# Editing a nanobody against a Chloroflexota acyl-CoA thioesterase

The target is an acyl-CoA thioesterase from Chloroflexota, or possibly one domain of it.

Target sequence: MYSHESLIRVRYAETDAMGVVHHSSYIVWFELARTDWLEARGYSYAEFEATGYYLVVTEIGARYLRPARYGHDVIVRATLTEPRSRGLRYDYEVRHGGTQEVLITGFSRHILTDHQGNIRKFPAYMWETLQGPKET

Starting nanobody, numbered sequentially along the chain: QVQLVESGGGLVQAGDSLRLSCAASGRLSSNYALGWFRQAPGKERERVASISLRSGGTDYADSVKGRFTISRDNAKRTLYLQMNTLKPEDTAVYYCAAINFFAAAYWGQGTQVTVSS

Backbone model:
């Protein structure tokens, strides 16, 4: 399964003067959700990077349907999609934890680089994981 | 548990060849690759080469492409790194690893390769 859900309690520092979550805070939440998926499996971006690669964000978008507010609990789902030879995409959904109403949708696009910043194709073992059957 | 034991390191002169071996024990799913990494004093560990257990597909760092060859012997459960045309900058501790895209890696203890000018 290439999806993971993260629970976030909205903090005052993430909101504007009206108690509404600032639009940029969702970008941070998207990254948190990607990180949480790896950490729940006992793996980290640091361990991934130690194998000689970075996943570098090239594009982010968000659609703001309804605001999250100070005091809300929200659920952020990150889903890995659209693997390409040199990159991949995540889709995101932020919903209210109590009502389950969808608040924000978004995406990010990523490329694979080495530590010198050169764009790389996924090595065979990574590509096979991205193209193969779901986890056994 | 997976255990990885490197051997074949040593002191050689620039231009020489050397072959490293890595004995793998324990069970690994076909989603893993085997690989070689190296770390010179004062530098970050860097990838050298990898080979997929599923397909046999290989990948090399630019600095070693054309000079180094990764291979494995399925019957002996052994990973090799053939290192030709060695340079002083290849001096490092070489680590065998079992690596995966979404799961923890296993690392060997390392073997020293020293290339004198």
């Amino acid at each position: 399964m290439y999806s993971h859900e993260s629970l976030i309690r909205v903090r005052y520092a993430e909101t504007d003067a009206m108690g509404v979550v600032h639009h940029s805070s969702y970008i941070v939440w998207f990254e948190l959700a990607r990180t949480d998926w790896l950490e729940a499996r006992g793996y980290s971006y640091a361990e991934f990077e130690a194998t000689g690669y970075y996943l570098v964000v090239t594009e982010i978008g968000a659609r703001y349907l309804r605001p999250a507010r100070y005091g809300h609990d929200v659920i952020v789902r990150a889903t890995l999609t659209e693997p390409r030879s040199r990159g991949l995409r995540y889709d995101y959904e932020v919903r209210h934890g109590g009502t389950q109403e969808v608040l924000i949708t978004g995406f990010s696009r990523h490329i694979l680089t080495d530590h010198q910043g050169n764009i790389r194709k996924f090595p065979a073992y990574m590509w096979e994981t991205l193209q193969g059957p779901k986890e056994t | 548990q997976v255990q990885l034991v490197e051997s074949g390191g040593g002191l050689v002169q620039a231009g020489d060849s050397l072959r490293l071996s890595c004995a793998a024990s324990g069970r690994l799913s076909s989603n893993y690759a085997l690989g070689w990494f190296r770390q010179a004093p004062g530098k970050e560990r860097e990838r050298v080469a990898s080979i997929s257990l599923r397909s046999g597909g290989t990948d090399y760092a630019d600095s070693v492409k054309g000079r180094f060859t990764i291979s494995r012997d399925n019957a002996k459960r052994t990973l090799y790194l053939q290192m030709n045309t060695l340079k002083p900058e290849d001096t490092a501790v070489y680590y065998c690893a079992a690596i995966n895209f979404f799961a923890a890696a296993y690392w060997g203890q390392g073997t020293q390769v020293t290339v004198s000018s």

All structures and changes in binding described here are computed predictions, not laboratory measurements.

## Trial 1

What happens when the binder's CDR3 takes Ile99 to Leu, Asn100 to Met, Phe101 to Leu and Ala103 to Ser?

Result: The variant outperforms the starting design in silico and becomes the parent sequence. Leu99 keeps target Tyr125 but loses Thr51. The smaller Leu101 gives up target Phe48 and Phe122 while staying against Met126, Thr129 and Leu130, a largely nonpolar patch that suits leucine. Positions 100 and 103 still only graze the target.

Elsewhere, binder Ser50 gains contact with target Tyr125, binder Phe102 reaches target Tyr43, and binder Arg47 no longer sits near the like charge of target Arg120. Relieved repulsion may contribute, but no single edit can take the credit.

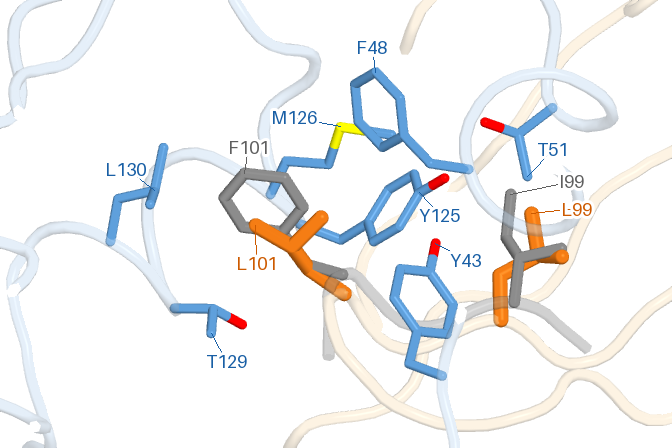
Phe101 to Leu and Ile99 to Leu, with old side chains in gray, new ones in orange and target residues, including Tyr125, Met126 and Leu130, in blue. Each close-up shows one of several predicted models, with close polar atoms joined by dashes; the description keeps to bonds found in a majority of the models.

## Trial 2

How does the binder fare with Ala33 to Ile in CDR1, Arg54 to Lys and Ser55 to Gly in CDR2, and Ala104 to Ser in CDR3?

Result: It is expected to be a much weaker binder, and no reliable pose emerges. In the parent sequence, Ala33 rests on target Tyr125, while Arg54 touches target Glu128 and Ser55 hydrogen-bonds to it. Isoleucine may crowd the tyrosine, and glycine lacks serine's hydroxyl, though these effects cannot be separated here.

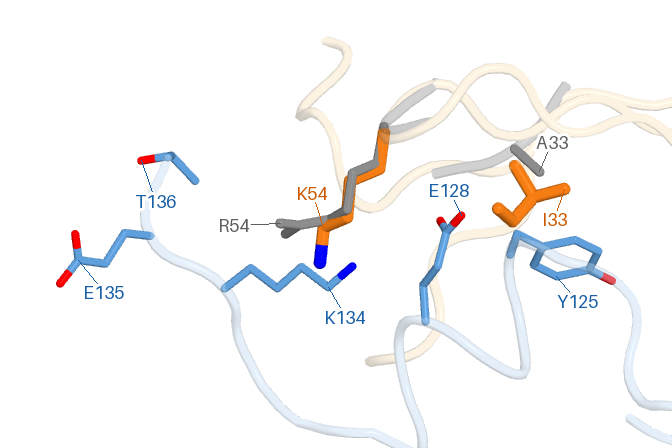
Arg54 to Lys and Ala33 to Ile, laid onto the parent pose near target Tyr125 and Glu128.

## Trial 3

What does Asp59 to Asn do in CDR2?

Result: This edit is predicted to be very harmful, leaving the binder's placement uncertain. Asp59 lies against target Pro123 and hydrogen-bonds to the backbone of Ala124. Asparagine is similar in size but neutral, which suggests that the charged carboxylate, a good acceptor for a backbone NH, matters here.

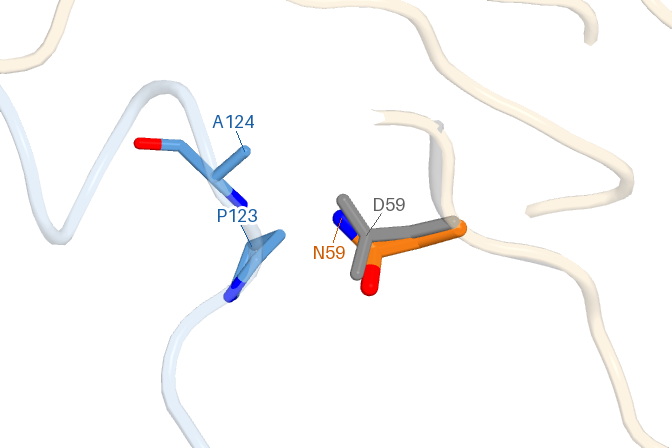
Asp59 to Asn, laid onto the parent pose beside target Pro123 and Ala124.

## Trial 4

What about Asp59 to Met at the same position?

Result: The variant underperforms badly in silico, with no dependable pose. Methionine could in principle cover target Pro123, but it is a poor partner for the Ala124 backbone. Both replacements point to a need for aspartate's polar interaction.

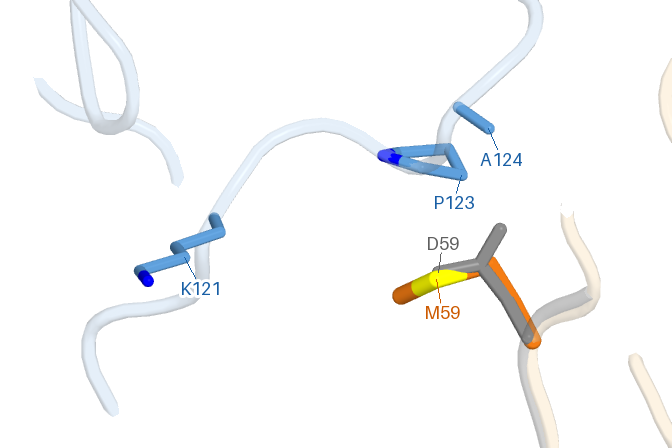
Asp59 to Met, laid onto the parent pose beside target Lys121, Pro123 and Ala124.

## Trial 5

How does Gly57 to Asp in CDR2 affect the design?

Result: The edit is predicted to be harmless but brings no clear gain, so it is not carried forward. Gly57 only brushes target Ala124, whereas Asp57 puts a negative charge near target Glu128. The repulsion has little apparent cost, perhaps because water screens it at the interface's edge.

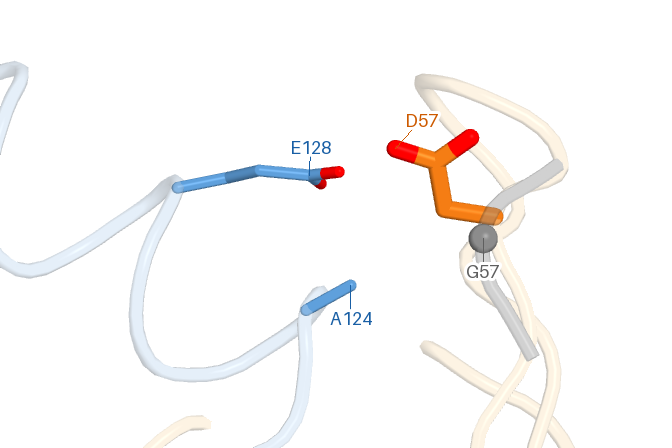
Gly57 to Asp with target Ala124 and Glu128.

## Trial 6

What follows from Ala33 to Phe in CDR1, Ser50 to Ile and Ser55 to His in CDR2, and Leu99 to Val in CDR3?

Result: A far weaker binder is expected, and the complex cannot be modelled with confidence. Binder Ala33, Ser50 and Leu99 all touch target Tyr125, so three edits reshape that ring's seat at once. The fourth replaces a hydrogen-bond partner of target Glu128. Either disturbance could be responsible.

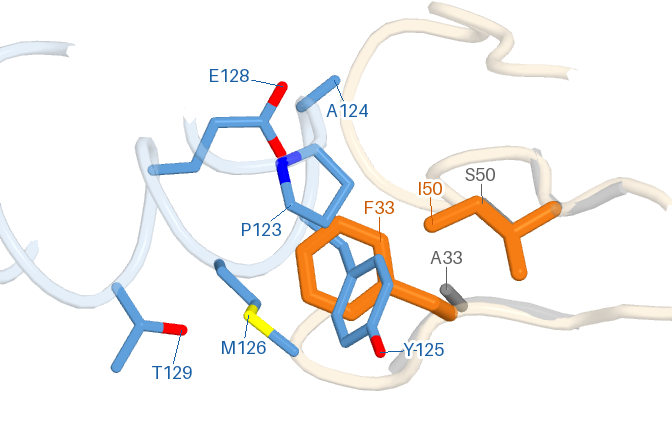
Ala33 to Phe and Ser50 to Ile, laid onto the parent pose near target Tyr125 and its neighbours.

## Trial 7

What is the effect of Leu101 to Pro in CDR3?

Result: Proline underperforms leucine in silico. It keeps target Thr129 but loses Met126 and Leu130. Neighbouring binder Phe102 also shifts, leaving target Trp37 and Leu38 for Phe122 and Met126. Proline's short reach and constrained backbone probably rearrange this part of the loop.

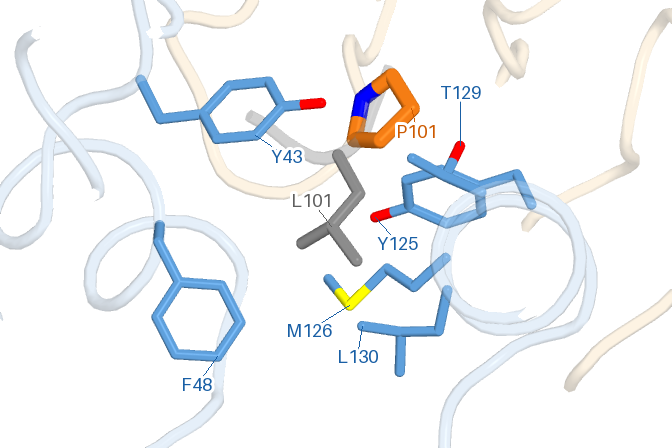
Leu101 to Pro with target residues including Met126, Thr129 and Leu130.

## Trial 8

How does the design respond to Phe102 to Glu in CDR3?

Result: The change is predicted to be severely harmful, and no trustworthy pose remains. Phe102 sits against target Trp37, Leu38 and Tyr43. Glutamate removes the ring and offers a charge to a hydrophobic surface, where shedding its water is likely to be costly.

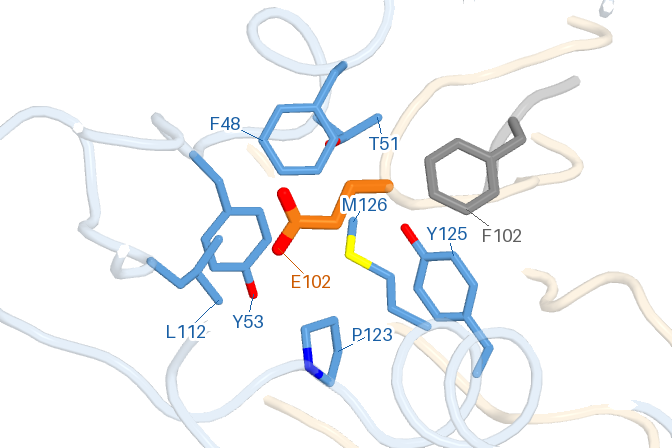
Phe102 to Glu, laid onto the parent pose, with target residues including Phe48, Tyr53 and Tyr125.

## Trial 9

What if Asp59 to Trp in CDR2 accompanies Leu101 to Ile, Phe102 to Ala and Ser103 to Tyr in CDR3?

Result: The combination greatly underperforms in silico and has no settled pose. It removes both the carboxylate that bonds to target Ala124 and the ring that covers target Trp37 and Leu38. Earlier single edits make both losses plausible causes, without clearing the other two changes.

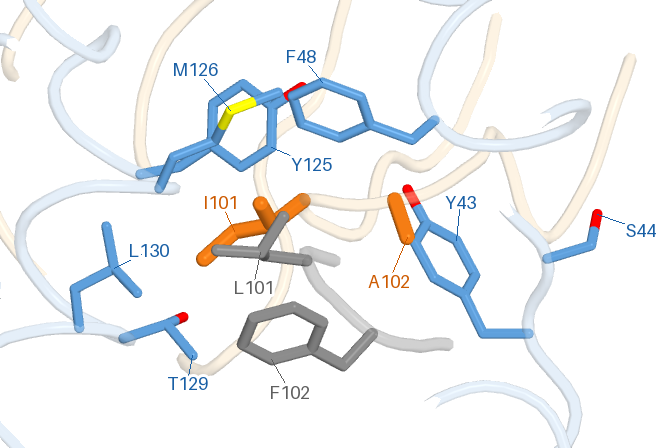
Leu101 to Ile and Phe102 to Ala, laid onto the parent pose near target Tyr43, Phe48 and Met126.

## Trial 10

Where do Ser52 to Asp in CDR2 and Phe102 to Tyr, Ser103 to Asp and Ala104 to Ile in CDR3 lead?

Result: This variant is expected to be a much weaker binder, with an uncertain placement. Ser52 touches target Tyr125 and hydrogen-bonds to Glu128, so aspartate there would set one acid against another. Tyr102 would also bring a hydroxyl to a mostly nonpolar site. Neither explanation is tested alone.

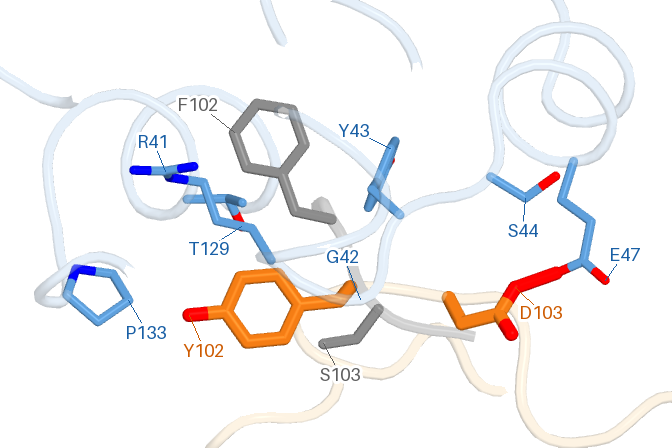
Phe102 to Tyr and Ser103 to Asp with target residues including Tyr43, Ser44 and Glu47.

## Trial 11

What does Ser55 to His in CDR2 do by itself?

Result: It is predicted to be highly harmful, yielding no reliable complex. Ser55 donates a hydrogen bond to target Glu128. Histidine can also donate one, but its bulky ring probably cannot reproduce the geometry. This edit could be enough to explain trial 6.

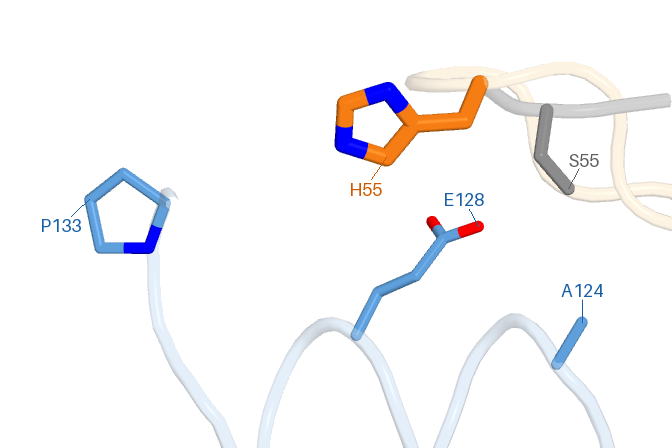
Ser55 to His with target Ala124, Glu128 and Pro133.

## Trial 12

How does Ser103 to Leu in CDR3 compare with the parent sequence?

Result: It underperforms by a wide margin in silico. Serine only skims target Tyr43, while leucine presses against Tyr43 and Glu47, and binder Arg47 is again close to target Arg120. That repulsion, or a greasy group beside an acid, may outweigh the added contact.

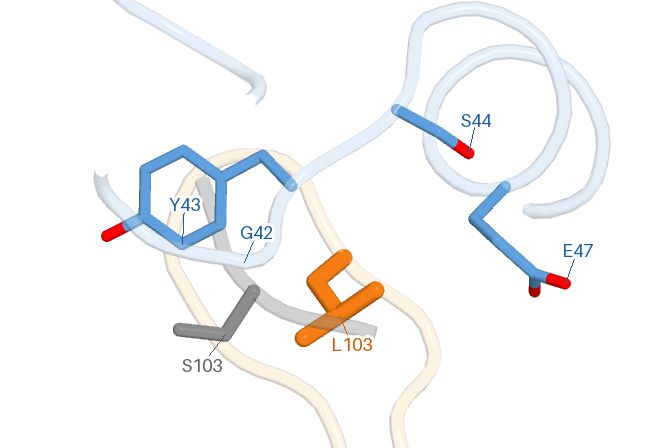
Ser103 to Leu near target Tyr43 and Glu47, with the old binder laid onto the new pose.

## Trial 13

What comes of Met100 to Tyr in CDR3?

Result: The design is expected to be a far weaker binder. Met100 lightly touches target Tyr43 and Tyr125. Tyr100 settles against Tyr43, and binder Phe102 gains a backbone-to-backbone hydrogen bond with target Phe48. These contacts do not explain the decline.

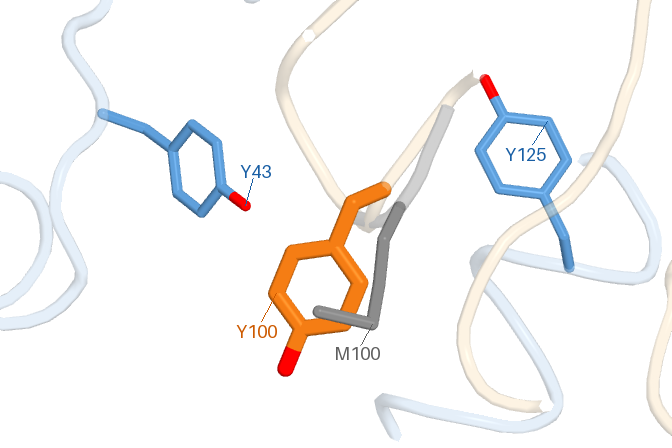
Met100 to Tyr with target Tyr43 and Tyr125.

## Trial 14

What happens with Tyr32 to Trp in CDR1?

Result: The edit is predicted to be helpful and joins the parent sequence. Neither residue makes steady contact with the target, but binder Phe102 now reaches target Leu88. The larger ring may act indirectly, perhaps by influencing how CDR3 sits.

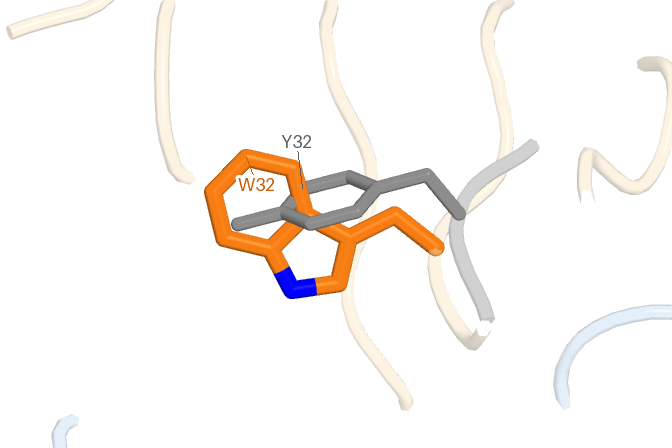
Tyr32 to Trp, with no target residue close enough to be drawn.

## Trial 15

What does Ala33 to Met do in CDR1?

Result: It heavily underperforms the new parent sequence in silico and loses a well-defined pose. Alanine's methyl group lies against target Tyr125, and methionine probably needs more room than is available. That reading also fits the isoleucine and phenylalanine variants, although those carry other edits.

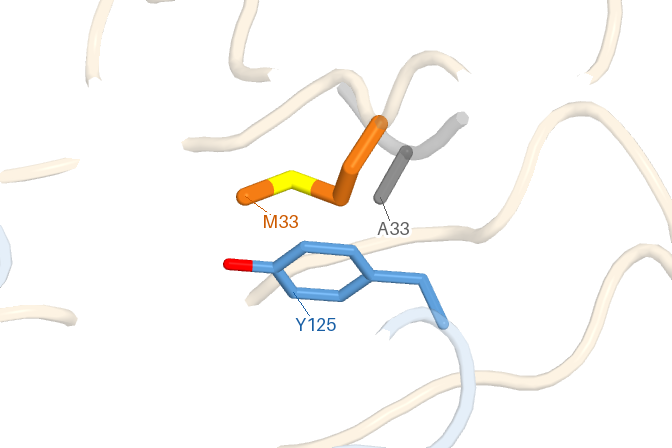
Ala33 to Met beside target Tyr125.

## What this target wants

The best design overall comes from trial 14. It carries Tyr32 to Trp, Ile99 to Leu, Asn100 to Met, Phe101 to Leu and Ala103 to Ser. It outperforms the starting design in silico, and its interface is confidently predicted.

Final sequence: QVQLVESGGGLVQAGDSLRLSCAASGRLSSNWALGWFRQAPGKERERVASISLRSGGTDYADSVKGRFTISRDNAKRTLYLQMNTLKPEDTAVYYCAALMLFSAAYWGQGTQVTVSS

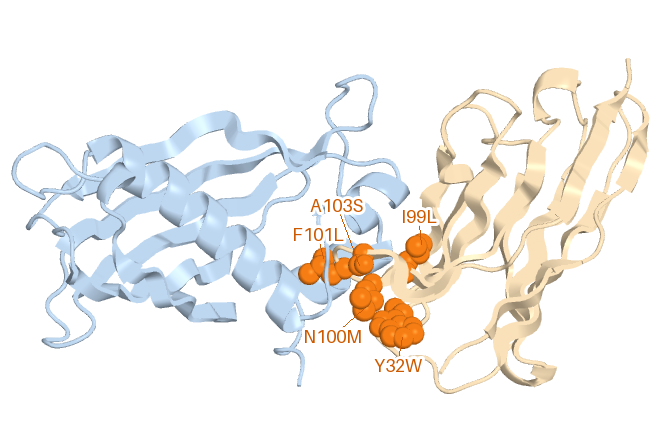
The whole final complex, with the target in pale blue, the binder in pale orange and side chains that differ from the start as orange spheres.

The predictions favor hydrophobic side chains at binder positions 101 and 102. Phe102 lies among target Trp37, Leu38, Tyr43, Phe48, Leu55, Leu80 and Leu88, while Leu101 covers target Tyr43, Met126, Thr129 and Leu130. Target Tyr125 rests against the binder's Leu99 and its small Ala33, Ser50 and Ser52. Tryptophan is favored over tyrosine at binder position 32, apparently as indirect support.

They also favor short, precisely placed polar groups in CDR2: Ser52 and Ser55 for target Glu128, and Asp59 for the backbone of target Ala124. The framework adds contacts that no edit tests, pairing binder Phe37, Glu44, Arg47 and Asp62 with target Thr51, His115, Tyr53 and Arg120, respectively, the last as a salt bridge.

On the binder, the predictions disfavor bulk at 33 or 55, replacement of Asp59, tyrosine at 100, proline at 101, an acid at 102 and leucine at 103, even where such an edit adds contacts.